# Fitting an antibody to a charged surface on mycothiol acetyltransferase

Burying a charged group costs it its water, and a binder must repay that cost with opposite charges, hydrogen bonds or close packing. This site on Grimontia mycothiol acetyltransferase poses the problem with acidic loops beside strands that mix charged and nonpolar side chains.

Target sequence: MVIRQATPSDIDEIFGIYKQIAQTHFDNAPNAFNPPSQEDKRFLLSKIQDDAWWFAVADLKGQIVGYTMARLDKNETVPFLTNALICRLNTIVVDQSIQTKGIGRALIDACKKWAEENGAVEVRLEVMSFNQNAVGFYEHIGFEKLSHTMCLSL

Starting antibody Fv: VH: EVQLQQSGPGLVKPSQTLSLTCAISGDSVSTFGSSWNWIRQSPSRGLEWLGRTYKKMEWNNDYAVSVKSRITINPDTSKNQFSLQLNSVTPEDTAVYYCARVRIRFVGYYTRRILDVWGQGTMVTVSS VL: QAVVTQPASVSGSPGQSITISCTGTSSDIGRYNYVSWYQQHPGKAPKLIIYEDSKRPSGISYRFSGSKSGNTASLTISGLQAEDEANYYCSSDSFTFSFGGGTKVTVL

Backbone model:
Amino acid sequence: MVIRQATPSDIDEIFGIYKQIAQTHFDNAPNAFNPPSQEDKRFLLSKIQDDAWWFAVADLKGQIVGYTMARLDKNETVPFLTNALICRLNTIVVDQSIQTKGIGRALIDACKKWAEENGAVEVRLEVMSFNQNAVGFYEHIGFEKLSHTMCLSL
Amino acid sequence: EVQLQQSGPGLVKPSQTLSLTCAISGDSVSTFGSSWNWIRQSPSRGLEWLGRTYKKMEWNNDYAVSVKSRITINPDTSKNQFSLQLNSVTPEDTAVYYCARVRIRFVGYYTRRILDVWGQGTMVTVSS
Amino acid sequence: QAVVTQPASVSGSPGQSITISCTGTSSDIGRYNYVSWYQQHPGKAPKLIIYEDSKRPSGISYRFSGSKSGNTASLTISGLQAEDEANYYCSSDSFTFSFGGGTKVTVL
Repeated sequence: MVIRQATPSDIDEIFGIYKQIAQTHFDNAPNAFNPPSQEDKRFLLSKIQDDAWWFAVADLKGQIVGYTMARLDKNETVPFLTNALICRLNTIVVDQSIQTKGIGRALIDACKKWAEENGAVEVRLEVMSFNQNAVGFYEHIGFEKLSHTMCLSL
Repeated sequence: EVQLQQSGPGLVKPSQTLSLTCAISGDSVSTFGSSWNWIRQSPSRGLEWLGRTYKKMEWNNDYAVSVKSRITINPDTSKNQFSLQLNSVTPEDTAVYYCARVRIRFVGYYTRRILDVWGQGTMVTVSS
Repeated sequence: QAVVTQPASVSGSPGQSITISCTGTSSDIGRYNYVSWYQQHPGKAPKLIIYEDSKRPSGISYRFSGSKSGNTASLTISGLQAEDEANYYCSSDSFTFSFGGGTKVTVL
């Protein structure tokens, strides 16, 4: 299994995996997420081709079995926040049909290595509360809860 | 303080290759979140973006459609430089050529690109 | 080929305010694209004076201000001074940048 940079030729396989997680998020939080659409495919392709986004795939013998995208972020505007460089891990998705273990860890390890090589001091992510399996996975890898996003229905 | 210093010949004959180099101080050509760009300026076309190079996992390039078949931009990490090569030049390629740094910022999911540092410029004349 | 339009020239007397417009399509200048402004004196490289529609880099005089409404960005120079005589260019922050044709400012 090889972790490599995504290319535009990967888009159809990436979108196939994306639709799985997008459907799950819509089913569990329809007020926050739309169902998957073809506009999402153009969005993903634009990020594969964007100089600001790190976009990697897990390639298992020519089959894309997962992907991740991240960016580096530095506060330059808010005076009471530090200006430390951080890696924002925006998305990590593993194909639900694949039984191979360790794909998610391999994608995170590649992101950590890339972030360290570029001077980031930490990796941050957001995960929806309903996704308790992902929360458990991130905590097992060593992520700690940093903050809470809370909502009040009106 | 980031500074960009250009070098290369100012006179090129038609059909030959224009070749320029931009040396970087105060930043690294390999820094993620910056891209290394070439822009030219002529009376007939004004300011025209030509292309860029940048590092993600691998080195990447983006080129303007108008020059895509003739342009190459390469990094040189050992010298902390990047270059422009433009093949098969004509008198219409006569311009002042600038190298420039683009810094990347985010507003939500939208990428913002800021041309914040420019080289001194190199006047390149294409004539016989 | 995106076209961003500026007036060819604008003039004013010392102490007055002038405004330079920069108009494009919604794909060049619009809700999702920010505008930068550059000042260029003869024989010099362009210098960034406004970014993200209205922000000034460190060291740029408060006399320079930027705004955007619809598909039109504006650069205003207040308290016009002789050293403000230069060419001024706008650009979008699009992936390939869309530059205006430039505006020559003359101080009378």

Numbering is sequential along each chain. Binder residues are labelled heavy or light, and unlabelled residues belong to the target. All structures and outcomes are computed, not measured, with binding changes reflecting how a structure predictor rates each interface. Each trial mutates the reference, the best design so far.

## 1. Light F95S

Light F95S leaves predicted affinity about the same. The CDR-L3 phenylalanine only grazes Q49, and serine makes no lasting contact, so the ring seems to contribute little. The starting design remains the reference.

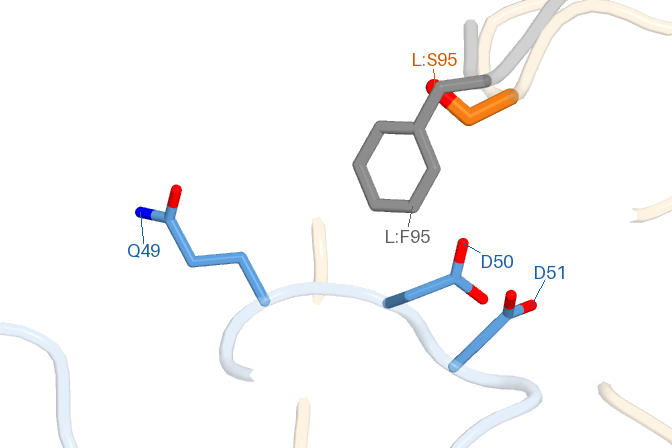
Light F95S near Q49, D50 and D51, with the old side chain gray, the new one orange and target residues blue. Here and below, any dashes link polar atoms that lie close in one sampled model; the discussion ignores those that don't recur across predictions.

## 2. Heavy F106Y

Heavy F106Y scores above the reference. In CDR-H3, phenylalanine rests against A52, W53 and R71. Tyrosine packs on R71 and L72 and hydrogen-bonds to the A52 backbone, while heavy M57 gains contact with A56. Adding a polar anchor while keeping the ring plausibly helps in this setting. The mutation is carried forward.

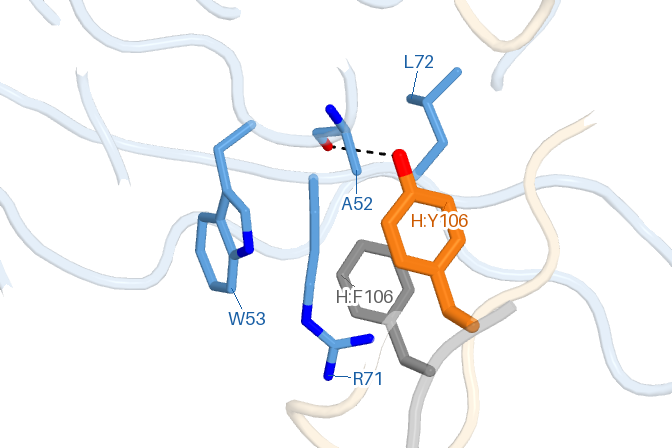
Heavy F106Y with A52, W53, R71 and L72.

## 3. Heavy G108D and Y109R

With heavy G108D and Y109R, the modelled interaction gets stronger. Glycine offers only a backbone hydrogen bond to R71, whereas aspartate bonds along D73, K74, E76 and T77, largely through backbone atoms. Heavy 109 trades packing on W53 and a hydrogen bond to N90 for backbone bonds to R71 and D73 and a salt bridge with E126, despite lying against positively charged R88.

Heavy Y106 also pairs backbones with K74, and heavy V107 meets E76. A better fit of CDR-H3 along this strand may explain the gain, but neither mutation can be credited alone. Both enter the reference.

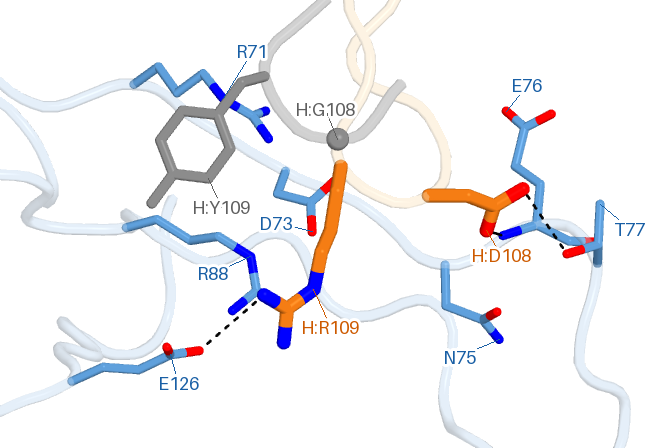
Heavy G108D and Y109R near R71, D73, T77, R88 and E126, with the old binder laid onto the new pose.

## 4. Heavy I104A and D108G

Heavy I104A with D108G scores level with the reference. Alanine scarcely reaches D51 and A52, where isoleucine packs, and glycine loses the aspartate's contacts. Heavy F32 and Y106 shift toward W53, which may compensate, but the contacts do not really explain why these losses cost so little. Neither mutation is kept.

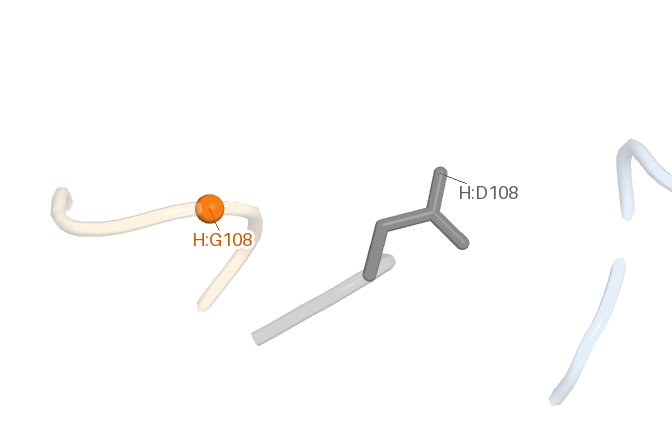
Heavy D108G, with the old binder laid onto the new pose and no target residue close enough to draw.

## 5. Heavy N60Q

Predicted affinity is lower with heavy N60Q. Both amides hydrogen-bond to Q5, but the variant loses contacts from heavy K56 to the I48 backbone, heavy M57 to A56 and heavy R109 to R71. The extra methylene may keep one bond at the price of displacing CDR-H2. Asparagine stays.

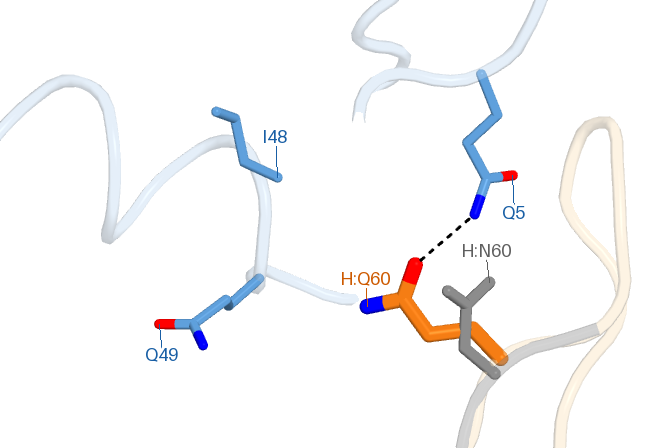
Heavy N60Q beside Q5, I48 and Q49.

## 6. Heavy Y54E and R109H

Heavy Y54E plus R109H scores far below the reference. The tyrosine normally packs on D51, and the arginine reaches R88 and E126. The variant cannot be placed reliably, so its contacts are unknown. Repulsion between the new glutamate and D51 is plausible, though histidine may share the blame. Both are discarded.

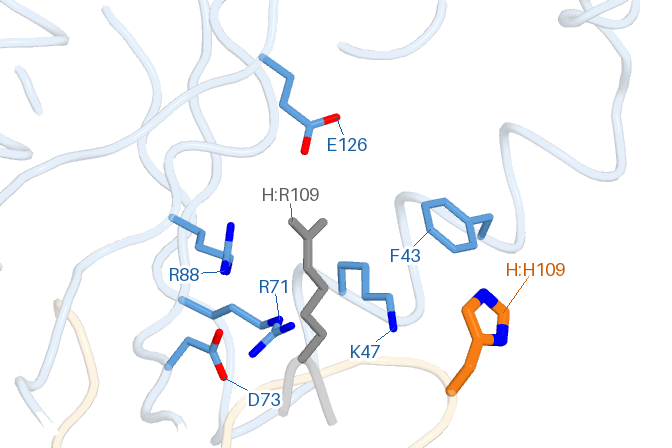
Heavy R109H near R71, D73, R88 and E126, with the variant laid onto the earlier design's pose.

## 7. Heavy R113G

The modelled interaction becomes much weaker with heavy R113G. This CDR-H3 arginine forms salt bridges with both D50 and D51, and with glycine the binding position becomes uncertain. The acidic pair probably needs that countercharge, although added loop flexibility could also matter. The reference stands.

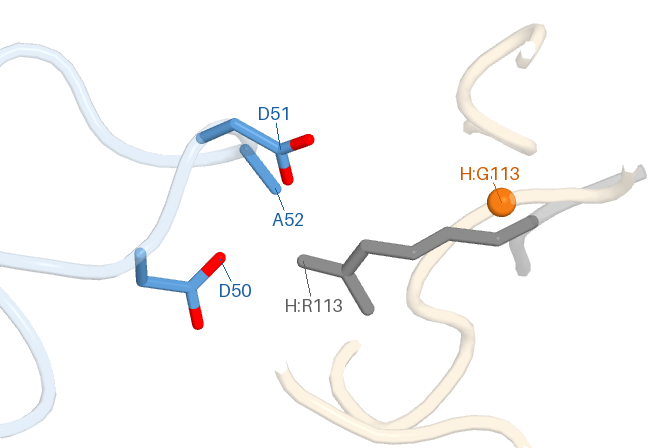
Heavy R113G at D50, D51 and A52.

## 8. Heavy S35R and Y54L

Heavy S35R and Y54L give a much lower predicted affinity. In CDR-H1, serine hardly meets D51, while arginine forms a salt bridge with it and bonds to its backbone. Leucine still packs on D51, and light F95 now touches D50 and D51. However, heavy K56, M57 and E58 lose contacts with I48, A56 and Q5, respectively. Crowding by arginine or loss of the ring may unsettle CDR-H2, so a new salt bridge guarantees nothing. The pair is dropped.

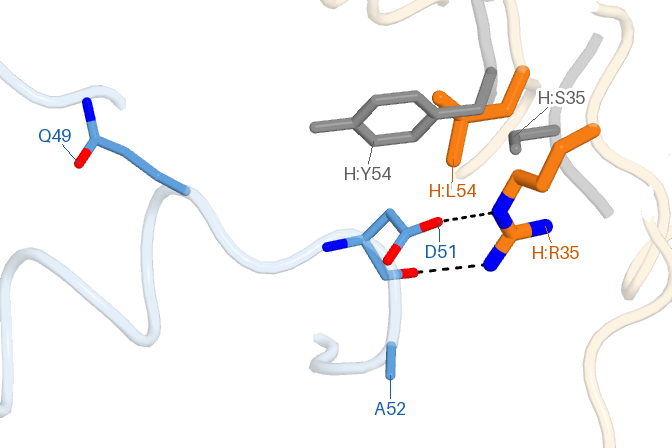
Heavy S35R and Y54L around Q49, D51 and A52.

## 9. Heavy V29I and M57F

Together, heavy V29I and M57F score well below the reference, a large drop. Neither residue at heavy 29 holds a target contact. Phenylalanine keeps methionine's packing on R4, Q5, W54 and A56 and its backbone bond to Q5, losing only I3. That hardly explains the size of the drop. A rigid ring may fit these strands poorly, or isoleucine may disturb CDR-H1 from within. Neither is retained.

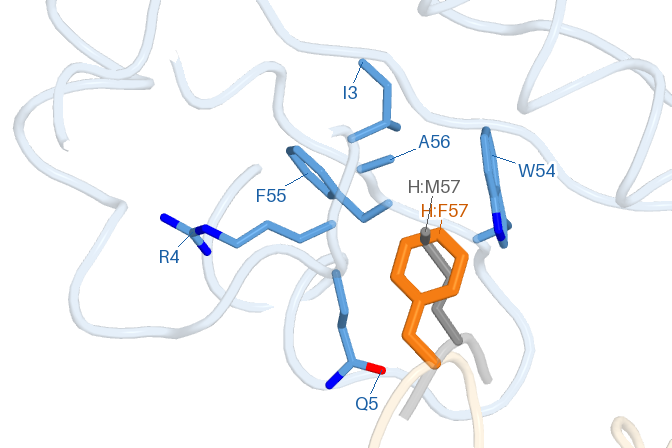
Heavy M57F against I3, R4, Q5, W54 and A56.

## 10. Heavy R113Y

Predicted affinity is far lower for heavy R113Y. Tyrosine packs on and hydrogen-bonds to D51, but cannot replace the salt bridges to D50 and D51. The binder shifts, bringing acidic heavy D62 near D51 and pulling heavy Y106 off L72 and D73. Taken with the glycine result, this suggests that charge matters here more than bulk. Arginine remains.

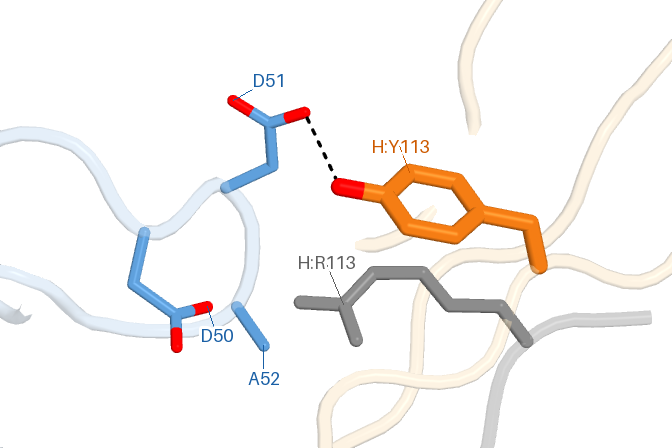
Heavy R113Y beside D50, D51 and A52.

## 11. Heavy S35L and Y106F

Heavy S35L with Y106F makes the modelled interaction stronger. Leucine packs on D51, which serine only brushes. Heavy R52 gains a salt bridge to D51, and heavy K56 gains contact with Q5. Phenylalanine loses packing on D73 but keeps A52, L72 and the backbone bond with K74.

Leucine may fill a gap and favor the nearby ion pair. The tyrosine's earlier bond to A52 is already absent from the reference, so its hydroxyl may have become dispensable. The two effects are not separated, and this variant becomes the reference.

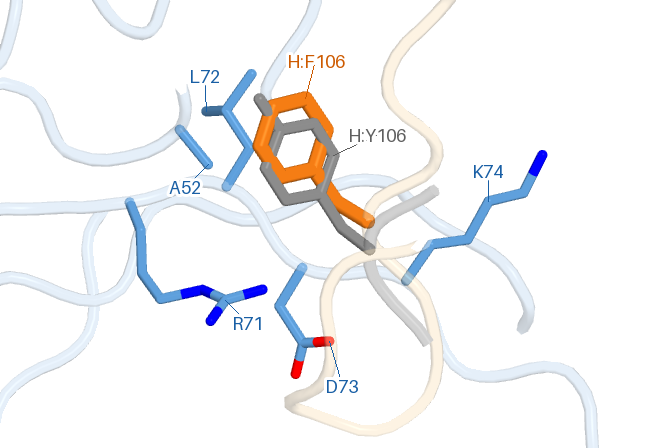
Heavy Y106F with A52, L72, D73 and K74.

## 12. Heavy V107W

Heavy V107W scores below the reference. Tryptophan extends valine's packing from E76 to T77, but neighboring heavy D108 loses its packing on E76 and its bond to the T77 backbone. The large ring seems to compete for the same loop. Valine is kept.

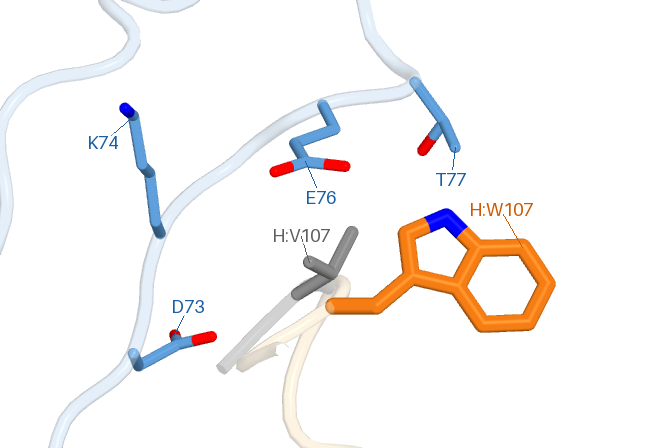
Heavy V107W near D73, K74, E76 and T77.

## 13. Heavy L35F and T111L

Under heavy L35F and T111L, the modelled interaction is far weaker. In the reference, leucine packs on D51, while threonine touches A52 and hydrogen-bonds to R71. The variant yields no trustworthy arrangement. Both replacements add bulk and one removes a hydroxyl, so crowding or the lost bond could be responsible. The reference is unchanged.

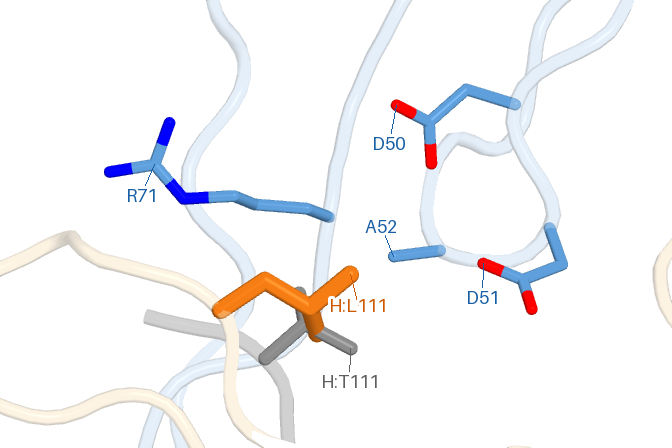
Heavy T111L near D50, D51, A52 and R71.

## 14. Heavy D108L and R109G

Heavy D108L with R109G lowers predicted affinity. Leucine keeps the backbone bond with K74 and packs on N75, but gives up the bonds to D73, E76 and T77. Glycine holds D73 and loses R88. Heavy F106 also loses its bond with K74, and light K55 its salt bridge with E76. Because glycine at heavy 108 is tolerated in trial 4, an ill-fitting leucine or a looser backbone at heavy 109 seems likelier than a strict need for aspartate. Neither mutation is adopted.

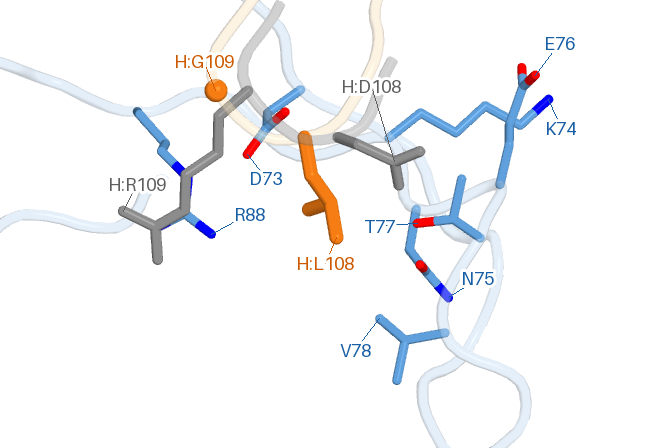
Heavy D108L and R109G along D73, K74, N75, E76, T77 and R88.

## 15. Light K55R

The modelled interaction is essentially unchanged by light K55R. In CDR-L2, either residue forms a salt bridge with E76, so the two cations appear interchangeable. The reference keeps lysine.

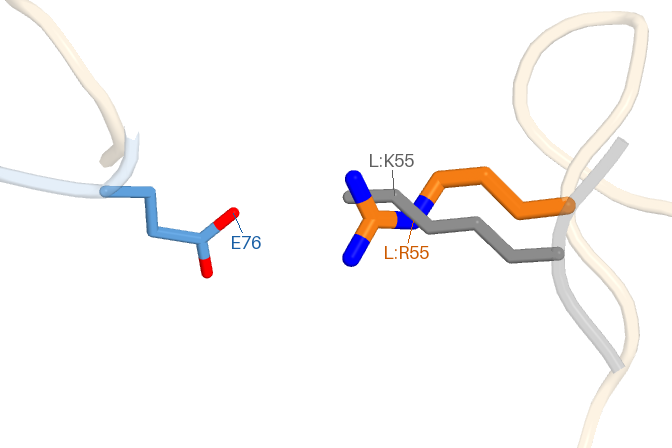
Light K55R facing E76.

## 16. Heavy R109S

Heavy R109S scores about even with the reference. Serine keeps the backbone bond to D73 and adds one to R71, while packing on R88 and the light K55 bridge to E76 disappear. Arginine no longer bridges to E126 in this reference, and relief from repulsion by R88 may offset the losses. The mutation is not carried forward.

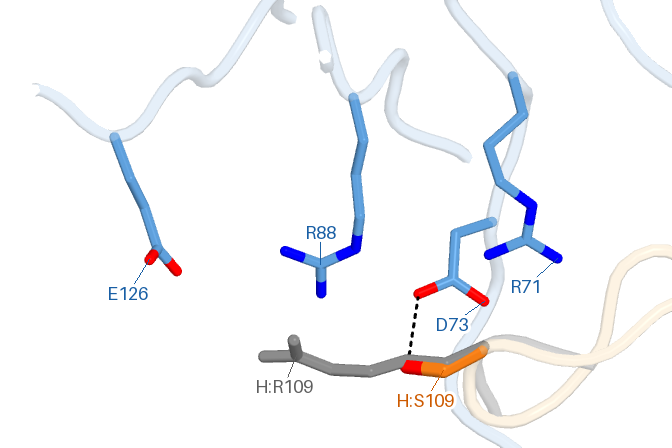
Heavy R109S near R71, D73, R88 and E126.

## What the target wants

The best design comes from trial 11 and carries heavy S35L, G108D and Y109R, with heavy 106 back to phenylalanine. It scores far above the start, and its interface is predicted with confidence.

Final sequence: VH: EVQLQQSGPGLVKPSQTLSLTCAISGDSVSTFGSLWNWIRQSPSRGLEWLGRTYKKMEWNNDYAVSVKSRITINPDTSKNQFSLQLNSVTPEDTAVYYCARVRIRFVDRYTRRILDVWGQGTMVTVSS VL: QAVVTQPASVSGSPGQSITISCTGTSSDIGRYNYVSWYQQHPGKAPKLIIYEDSKRPSGISYRFSGSKSGNTASLTISGLQAEDEANYYCSSDSFTFSFGGGTKVTVL

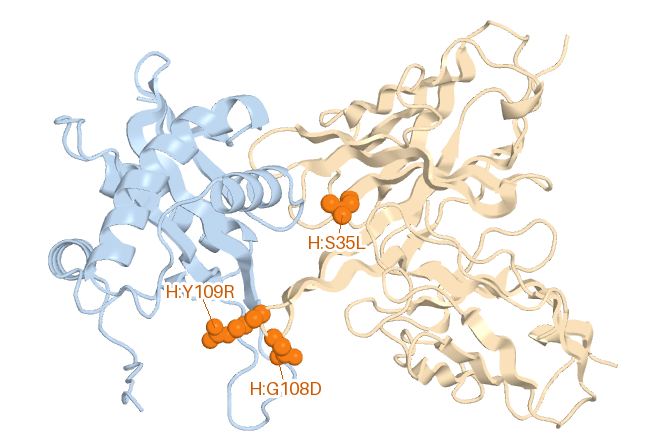
The final complex, with the target pale blue, the binder pale orange and side chains that differ from the start as orange spheres.

Above all, the predictions favor a positive charge at heavy 113, where arginine pairs with D50 and D51. Heavy R52 adds another salt bridge, and heavy L35 and Y54 pack around D51. Along I3 to Q5, they favor short heavy N60 and, less certainly, flexible heavy M57.

CDR-H3 does best following R71 to T77 with backbone hydrogen bonds, an aromatic ring at heavy 106 and compact valine at heavy 107. Heavy 108 accommodates aspartate or, alongside heavy I104A, glycine, while heavy 109 accepts arginine or serine. Light 55 takes either cation, and light 95 needs no ring.

The predictions disfavor neutralizing heavy 113, lengthening heavy 60 or putting tryptophan at heavy 107. Paired mutations also caution against an acid at heavy 54 and against outgrowing leucine at heavy 35 or threonine at heavy 111. An added contact is not expected to help if it dislodges those around it.